# Designing a minibinder against a Streptomyces lipocalin-like protein

The starting design was a helical minibinder of 91 residues, set against a lipocalin-like domain-containing protein from Streptomyces.

Target sequence, possibly one domain of the protein: MDKASQPTADPLLLAGTWKLLSLTSTEKGETTHPLGEDAHGQIMYTMDGCLSAQIGGSGGYIGYAGRYEFHNDVVVHHTIVGSTPQWENAALSRTVEFRDGLLILRAEPSNGLPAVTVVWKRLGR

Starting design: LMMAIFAFLIENLSEEEFERFLNGLMDFREEQKRLGLGGPAKSPEEAIAFYNRLLNFMLDFFRENGMTSAYEALREQKPEFMAAARRALAQ

The predicted pose of the binder on its target:
């Protein structure tokens, strides 16, 4: 992969540290909190393409780290380490929306899993 | 070079101004896609052109949004950003 051919403004949008505001799942119009309403966490993206995400709550813990690609309002998290096997060595696609200073990442329903929406607020630049 | 541009934004914009800038950057991204310029650069010339477009967008954005200090700082810094881009791509 030719890294020298990749100038893009996309990392400017994601780079920094983000604090979790909510993690919700929606199925048939019903909203639930898979990790609990007390879910809290942090995601970091670097300008050079790395990421680290940690989310915990009374309902469990999700952690992973690796690299990312961001194109056409989709970020793909290429994880090299994860808290459980499902989060390790995976390619996790998320639709990206920026709204009112928030970063909203959505995972579409897949393989019987419901849609997930994660809302982040920039904690540090 | 993109890391240096990011550092410039952090140093010269408040958090509120940075959030407003991100909204403008989304508009810039959509316009690049509309013009067929949204993909990765395929040559050093395209990469140089990309940086020039981005920096000009930033200047226009700062001026149009009353961010005078950021505008003046970038106006003074842009020649060096462009020189750095050319040096990096010549290697």

The binder's first helix lay against the target's Leu12, Ala15, Met47 and Arg125. Its second helix covered the target's Ala9, Leu13 and Phe98 and formed salt bridges with Asp10 and Asp73, while the third rested on the target's Pro7 to Ala9.

All structures and binding outcomes here were computed, and none was checked by experiment. Each step altered the baseline, the best design up to that point, and was compared with it. Substitutions always refer to the binder.

## 1. Met26 to Arg and Leu54 to Ile

Owing to Met26 to Arg and Leu54 to Ile, the predicted complex was neither stronger nor weaker. In helix 2, Arg26 lay against the target's Leu13 and Phe98 as Met26 had, its long aliphatic stem presumably standing in for methionine. In helix 3, Ile54 sat closer to the target's Ala9. Neither was kept.

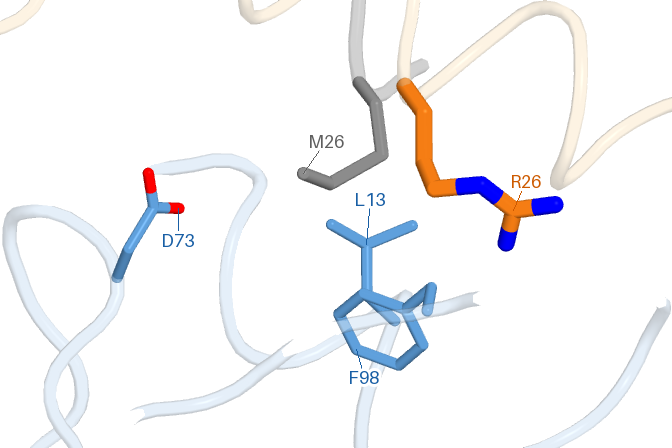
Met26 to Arg near the target's Leu13, Asp73 and Phe98, with the old side chain gray, the new one orange and target residues blue. The close-ups each come from a single predicted structure, whose polar contacts are dashed; the description keeps to bonds found in a majority of the models.

## 2. Met2 to Lys and Leu54 to Phe

If Met2 became Lys and Leu54 became Phe, binding was predicted to be comparable. Lys2, in helix 1, gave up methionine's hold on the target's Leu12 and Met47, whereas Phe54 settled against Ala9 and Leu12. One hydrophobic contact may have replaced another. The baseline stood.

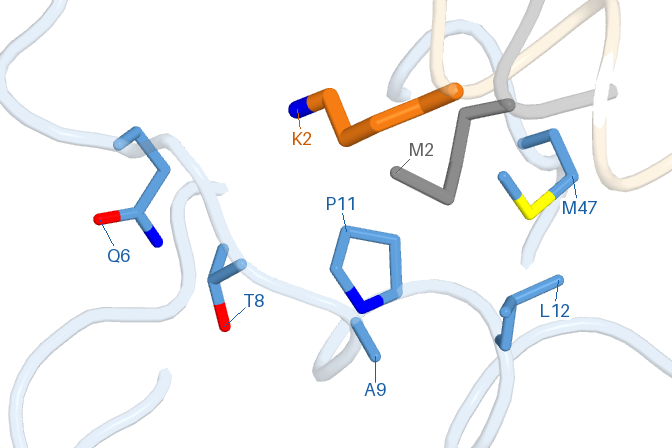
Met2 to Lys, with the target's Thr8, Pro11, Leu12 and Met47.

## 3. Pro40 to Ser

With Pro40 to Ser in place, the binder appeared to match the baseline in the model. Either residue at this loop position rested against the target's Gln6, suggesting that the contact did not need proline's rigid ring. Pro40 stayed.

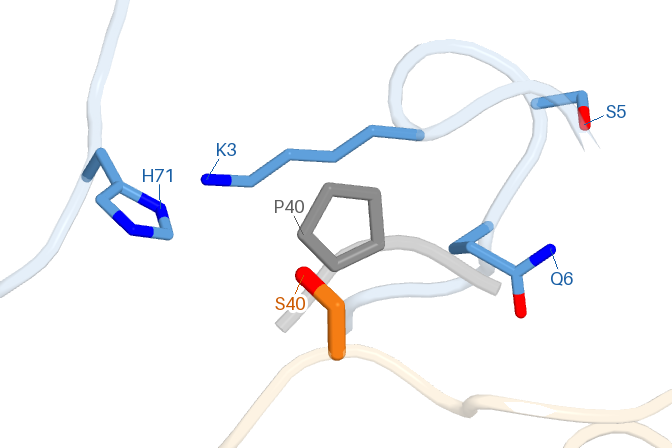
Pro40 to Ser, with the target's Ser5, Gln6 and His71.

## 4. Lys33 to Phe and Phe50 to Trp

After Lys33 to Phe and Phe50 to Trp, the modelled complex held about as before. The binder's Lys33 and Arg29 salt bridges to the target's Asp73 disappeared, although Arg29 gained a hydrogen bond to the target's Asn72 backbone. Trp50, in helix 3, covered the target's Pro7, Thr8 and Ala9 just as Phe50 had. The pair was set aside.

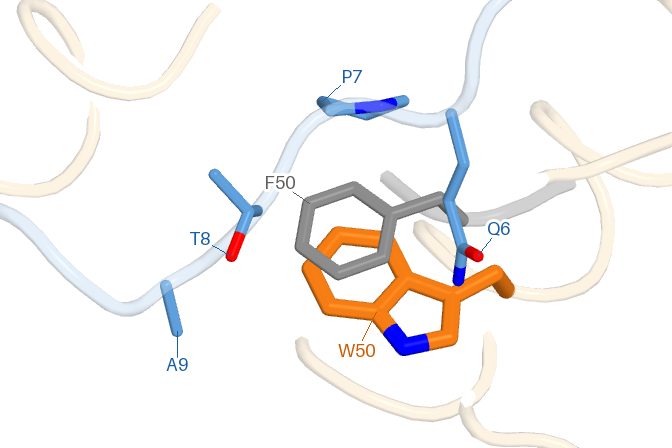
Phe50 to Trp beside the target's Pro7, Thr8 and Ala9.

## 5. Met3 to Gln and Phe6 to Arg

If Met3 became Gln and Phe6 became Arg, binding was expected to be better. In helix 1, Gln3 kept the contact with the target's Met47, and Arg6 retained Leu12, Ala15 and Met47 but lost Arg125. The contacts did not explain the gain, though long polar side chains may suit a partly exposed edge. Both entered the baseline, their separate contributions unknown.

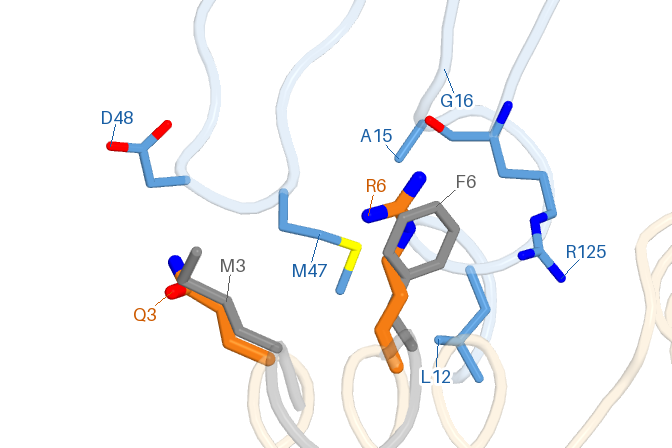
Met3 to Gln and Phe6 to Arg, with the target's Leu12, Ala15, Met47 and Arg125.

## 6. Met2 to Trp and Phe50 to Thr

With Met2 to Trp and Phe50 to Thr in place, the binder was predicted to underperform the baseline. Thr50 lost the target's Pro7 to Ala9 stretch. Trp2 took it over, hydrogen bonding to the Thr8 backbone but leaving Leu12, and some binder contacts with the target's Arg125 also went. Tryptophan may have been a poor replacement for a ring supplied from helix 3. Both were dropped.

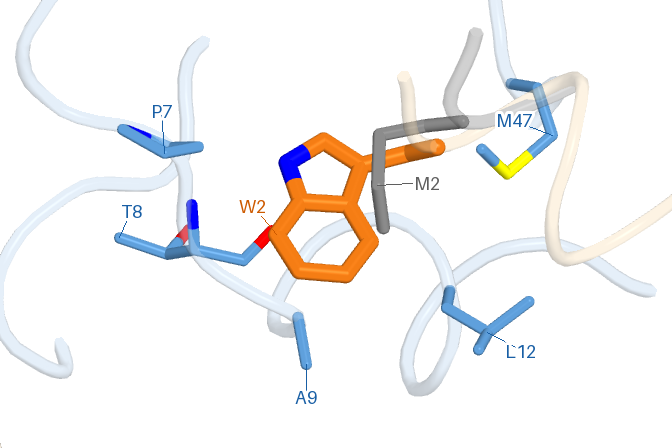
Met2 to Trp, with the target's Pro7, Thr8, Ala9 and Leu12.

## 7. Ile10 to Val and Leu13 to Phe

Owing to Ile10 to Val and Leu13 to Phe, the computed complex weakened. Val10, in helix 1, still lay against the target's Arg125, and both it and Phe13, in the following loop, made backbone hydrogen bonds to that arginine. These contacts gave no clear reason for the decline. The baseline was retained.

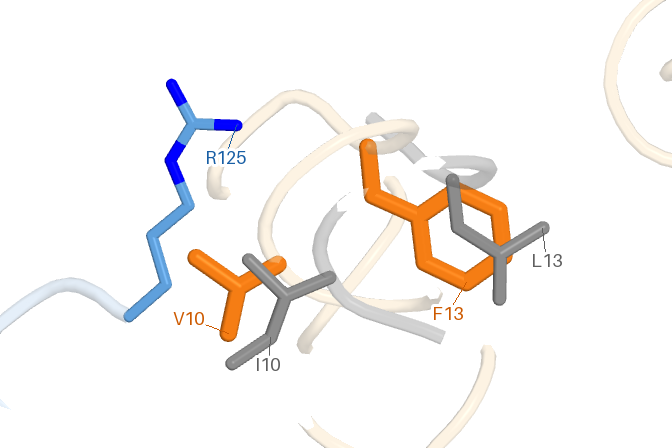
Ile10 to Val and Leu13 to Phe near the target's Arg125.

## 8. Asn52 to Glu and Asn56 to Asp

If Asn52 became Glu and Asn56 became Asp, predicted binding was much the same. Neither helix 3 position engaged the target before or after, so the added negative charges probably had no partner there. Both asparagines stayed.

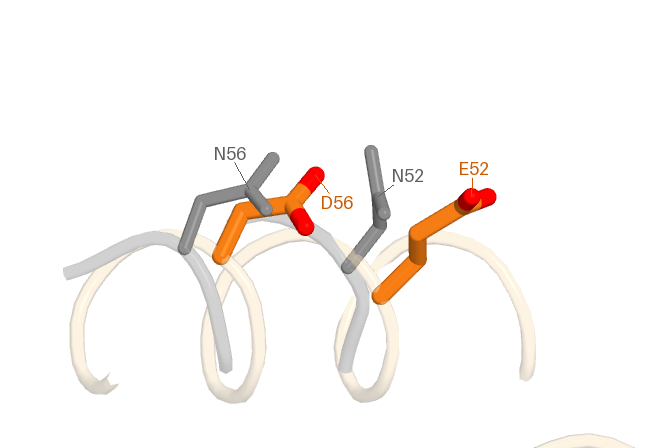
Asn52 to Glu and Asn56 to Asp, with no target residue close enough to draw.

## 9. Phe18 to Gln and Gln91 to Tyr

With Phe18 to Gln and Gln91 to Tyr in place, the binder fell short of the baseline in the prediction. Gln18, in helix 2, stayed against the target's Arg125 and added a hydrogen bond, but the binder's Ile10 and Leu13 lost their contacts with that arginine, which may have cost more. Position 91 remained clear of the target. Neither was adopted.

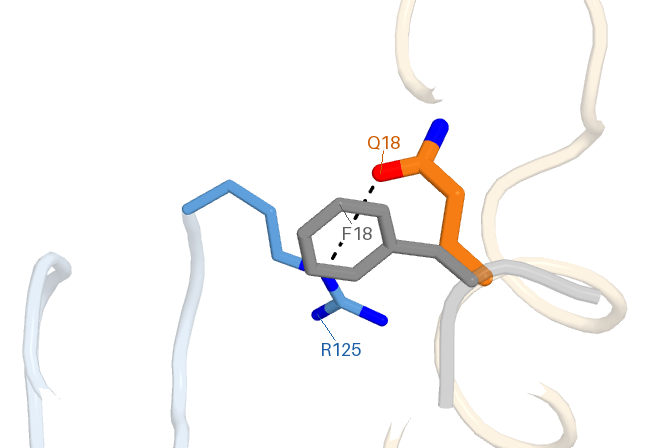
Phe18 to Gln beside the target's Arg125.

## 10. Ser14 to Arg and Phe50 to His

Following Ser14 to Arg and Phe50 to His, the predicted complex was about as strong as before. Arg14, in a loop, only grazed the target's Arg125, as serine had. The smaller His50 ring lost the target's Thr8 and Ala9 but stayed on Pro7 and hydrogen bonded to its backbone, perhaps an even trade. The baseline did not change.

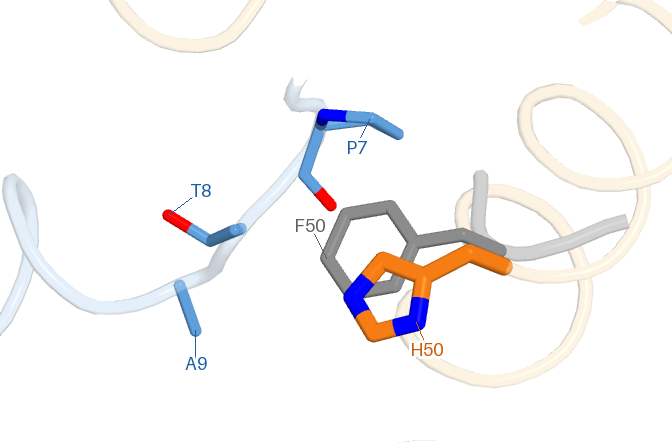
Phe50 to His, with the target's Pro7, Thr8 and Ala9.

## 11. Ala4 to Glu and Leu35 to Arg

If Ala4 became Glu and Leu35 became Arg, binding was expected to be comparable. These positions, in helices 1 and 2, had no lasting contact with the target in either form, which probably explained their tolerance of charge. Neither substitution was carried forward.

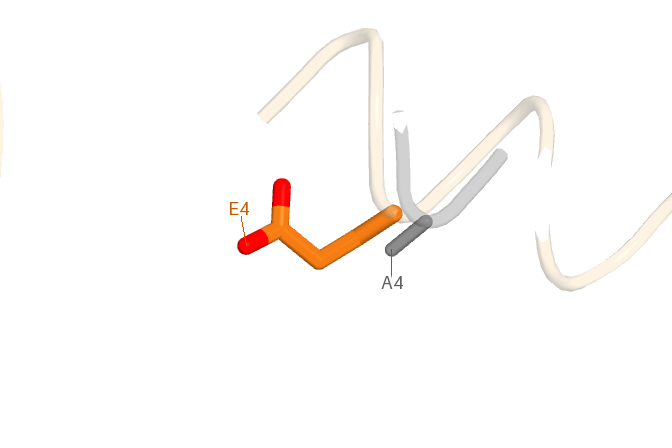
Ala4 to Glu, with no target residue within drawing range.

## 12. Asn23 to Met

With Asn23 to Met in place, the modelled binder drew level with the baseline. Asn23, in helix 2, had only brushed the target's Gly101, and methionine found no hydrophobic partner, so little seemed to be at stake. Asn23 remained.

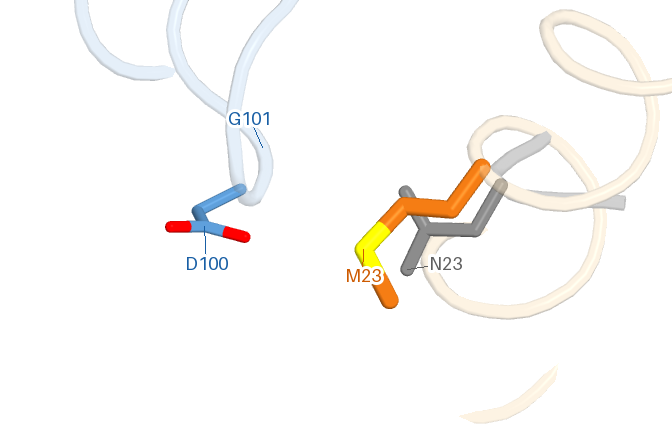
Asn23 to Met near the target's Asp100 and Gly101.

## 13. Phe18 to Glu and Leu89 to Asp

After Phe18 to Glu and Leu89 to Asp, the computed complex held as before. Glu18 stayed against the target's Arg125 and formed a salt bridge with it, possibly making up for the lost ring. In helix 4, Asp89 was out of contact with the target, like the leucine. The pair was not kept.

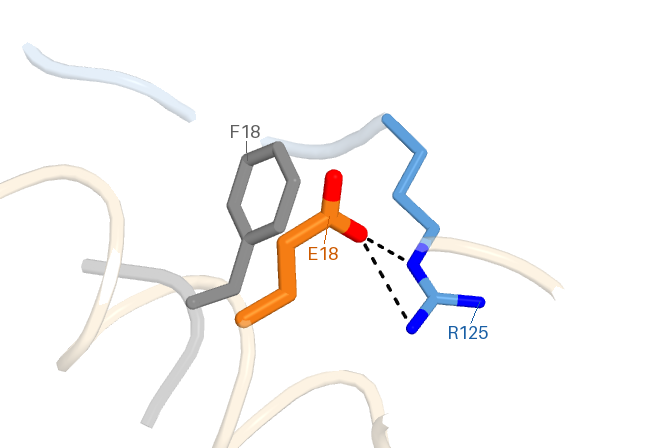
Phe18 to Glu beside the target's Arg125.

## 14. Phe50 to Tyr and Leu89 to Tyr

If Phe50 and Leu89 both became Tyr, binding was predicted to be better. Tyr50 kept a ring on the target's Pro7 and Thr8 and hydrogen bonded to the Ala9 backbone. Tyr89 brought helix 4 into the interface, touching Pro7 and bonding to the Ser5 backbone. The binder's Met2 also gained the target's Thr8, Ala9 and Met47.

Tyrosine plausibly suited this stretch because its ring can cover proline while its hydroxyl reaches exposed backbone. Both joined the baseline, and neither could be credited alone.

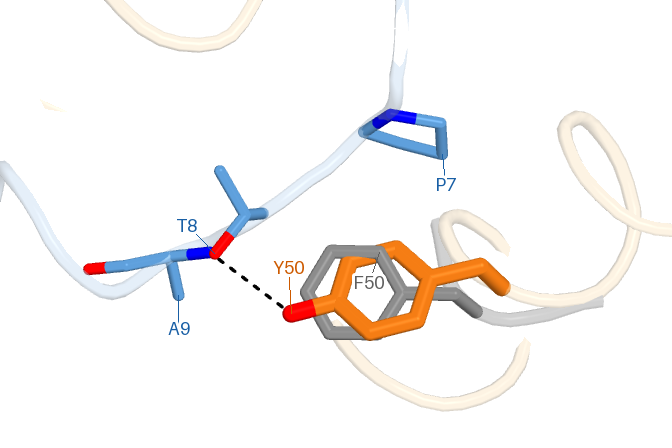
Phe50 to Tyr, with the target's Pro7, Thr8 and Ala9.

## 15. Ile10 to Arg and Lys33 to Gln

With Ile10 to Arg and Lys33 to Gln in place, the binder was expected to underperform the baseline. Arg10 added a hydrogen bond to the target's Arg125 backbone but lost isoleucine's packing there. Gln33 exchanged a faint contact with the target's Asp73 for a hydrogen bond to Asn72, and the binder's Tyr89 left the target's Pro7. The new bonds apparently did not repay the lost packing, and both substitutions were discarded.

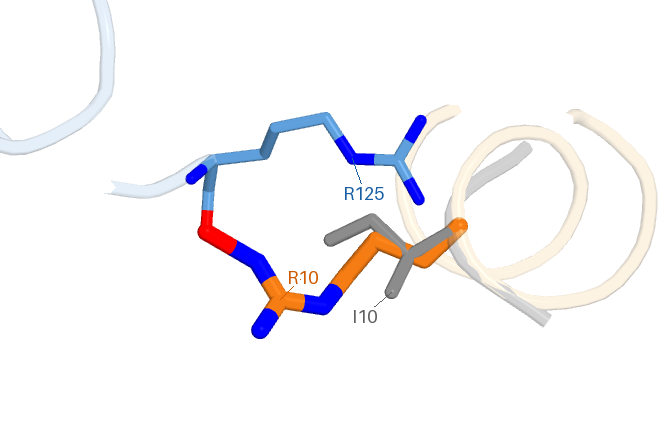
Ile10 to Arg beside the target's Arg125.

## 16. Glu19 to Arg and Leu54 to Arg

Owing to Glu19 to Arg and Leu54 to Arg, the predicted complex weakened sharply. Reversing the charge at position 19, in helix 2, removed a salt bridge to the target's Arg122. Arg54 formed one with the target's Asp10, but put a charge where only hydrophobic residues had been tolerated, and the binder's Met2 lost the target's Thr8, Ala9 and Met47. Either substitution could have been responsible, and neither was kept.

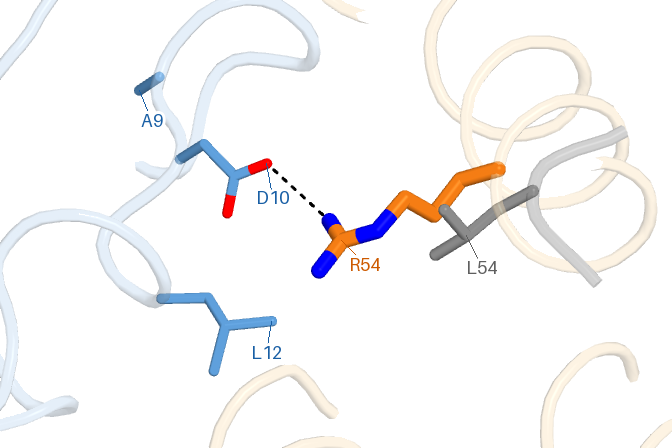
Leu54 to Arg, with the target's Ala9, Asp10 and Leu12.

## 17. Lys33 to Leu and Tyr50 to Gln

If Lys33 became Leu and Tyr50 became Gln, modelled binding was poorer. Gln50 only skimmed the target's Pro7, losing Thr8 and the bond to the Ala9 backbone, while Leu33 was barely in reach of Asn72. The binder's Glu19 also lost its salt bridge. As in step 6, removing the ring at position 50 was a plausible cause, though not an isolated one. The baseline stood.

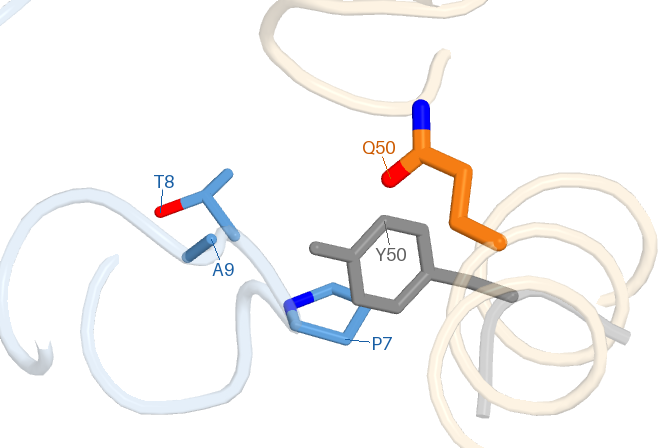
Tyr50 to Gln, with the target's Pro7, Thr8 and Ala9.

## 18. Leu9 to Phe and Tyr89 to Phe

With Leu9 to Phe and Tyr89 to Phe in place, the binder was predicted to fall far below the baseline. Phe89 lay along the target's Ala4, Ser5 and Pro7 but had no hydroxyl for the Ser5 backbone. Phe9, in helix 1, pressed more closely on the target's Leu12, while the binder's Leu22 lost the target's Leu13. Crowding or the missing hydrogen bond may have contributed. Both were rejected.

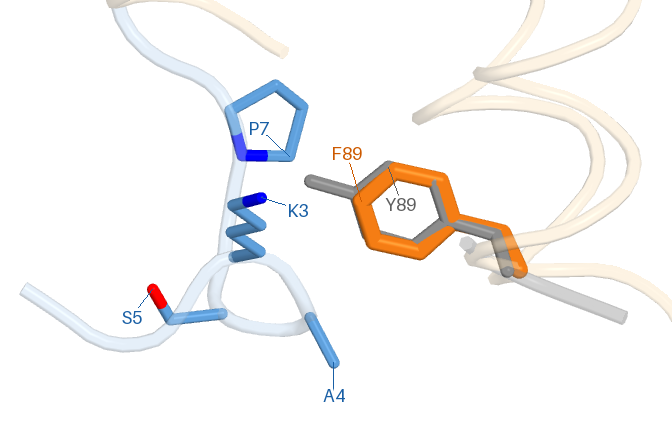
Tyr89 to Phe near the target's Ala4, Ser5 and Pro7, with the old binder laid onto the new pose.

## 19. Met26 to Trp

Owing to Met26 to Trp, the predicted complex strengthened. Trp26 kept methionine's contacts with the target's Leu13 and Phe98 and extended onto strand residues Val96 and Glu97. The binder's Arg29 gained a hydrogen bond to the target's Asn72 backbone, and Leu54 closed onto the target's Ala9. The broad indole probably covered this patch more fully than slender methionine or arginine could. The substitution was kept.

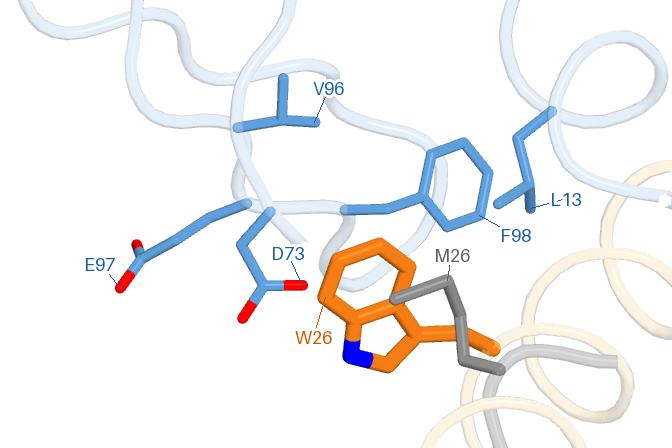
Met26 to Trp, with the target's Leu13, Val96, Glu97 and Phe98.

## The final design and what the target wants

The best design came from step 19 and carried Gln3, Arg6, Trp26, Tyr50 and Tyr89. It was predicted to bind far better than the start, with a confidently modelled interface.

Final design: LMQAIRAFLIENLSEEEFERFLNGLWDFREEQKRLGLGGPAKSPEEAIAYYNRLLNFMLDFFRENGMTSAYEALREQKPEFMAAARRAYAQ

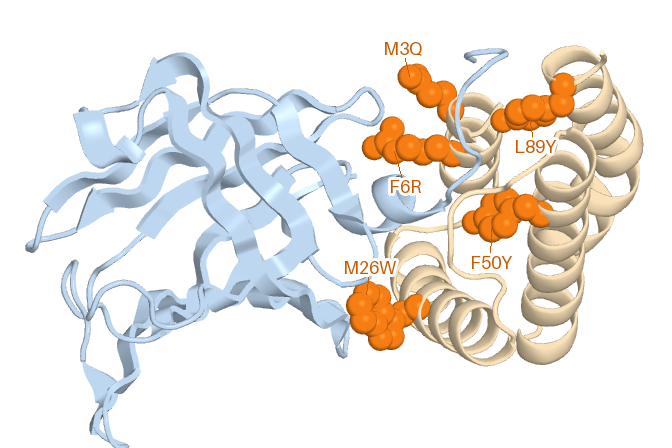
The final complex, with the target pale blue, the binder pale orange and side chains that differ from the start as orange spheres.

The predictions favored hydrophobic cover over the target's Ala9, Leu12, Leu13 and Phe98, supplied by the binder's Met2, Leu22, Leu25, Leu54 and Trp26, the only substitution to give a gain when tested alone. Along the target's Ser5 to Ala9, they favored rings that also bond to backbone, as in the Tyr50 and Tyr89 pair. Beside the target's Met47, they preferred the long polar pair Gln3 and Arg6.

Around these patches, the favored design set the binder's Glu19 against the target's Arg122, Arg29 against Asp10 and Asp73, and Ile10 and Phe18 against Arg125. Substitutions away from the interface seemed to offer little by themselves.

The predictions disfavored designs that lost the ring at position 50, replaced Ile10, put arginine at both 19 and 54, or put phenylalanine at both 9 and 89, although each warning came from paired substitutions. A new hydrogen bond or salt bridge was no assurance of better predicted binding when existing packing was lost.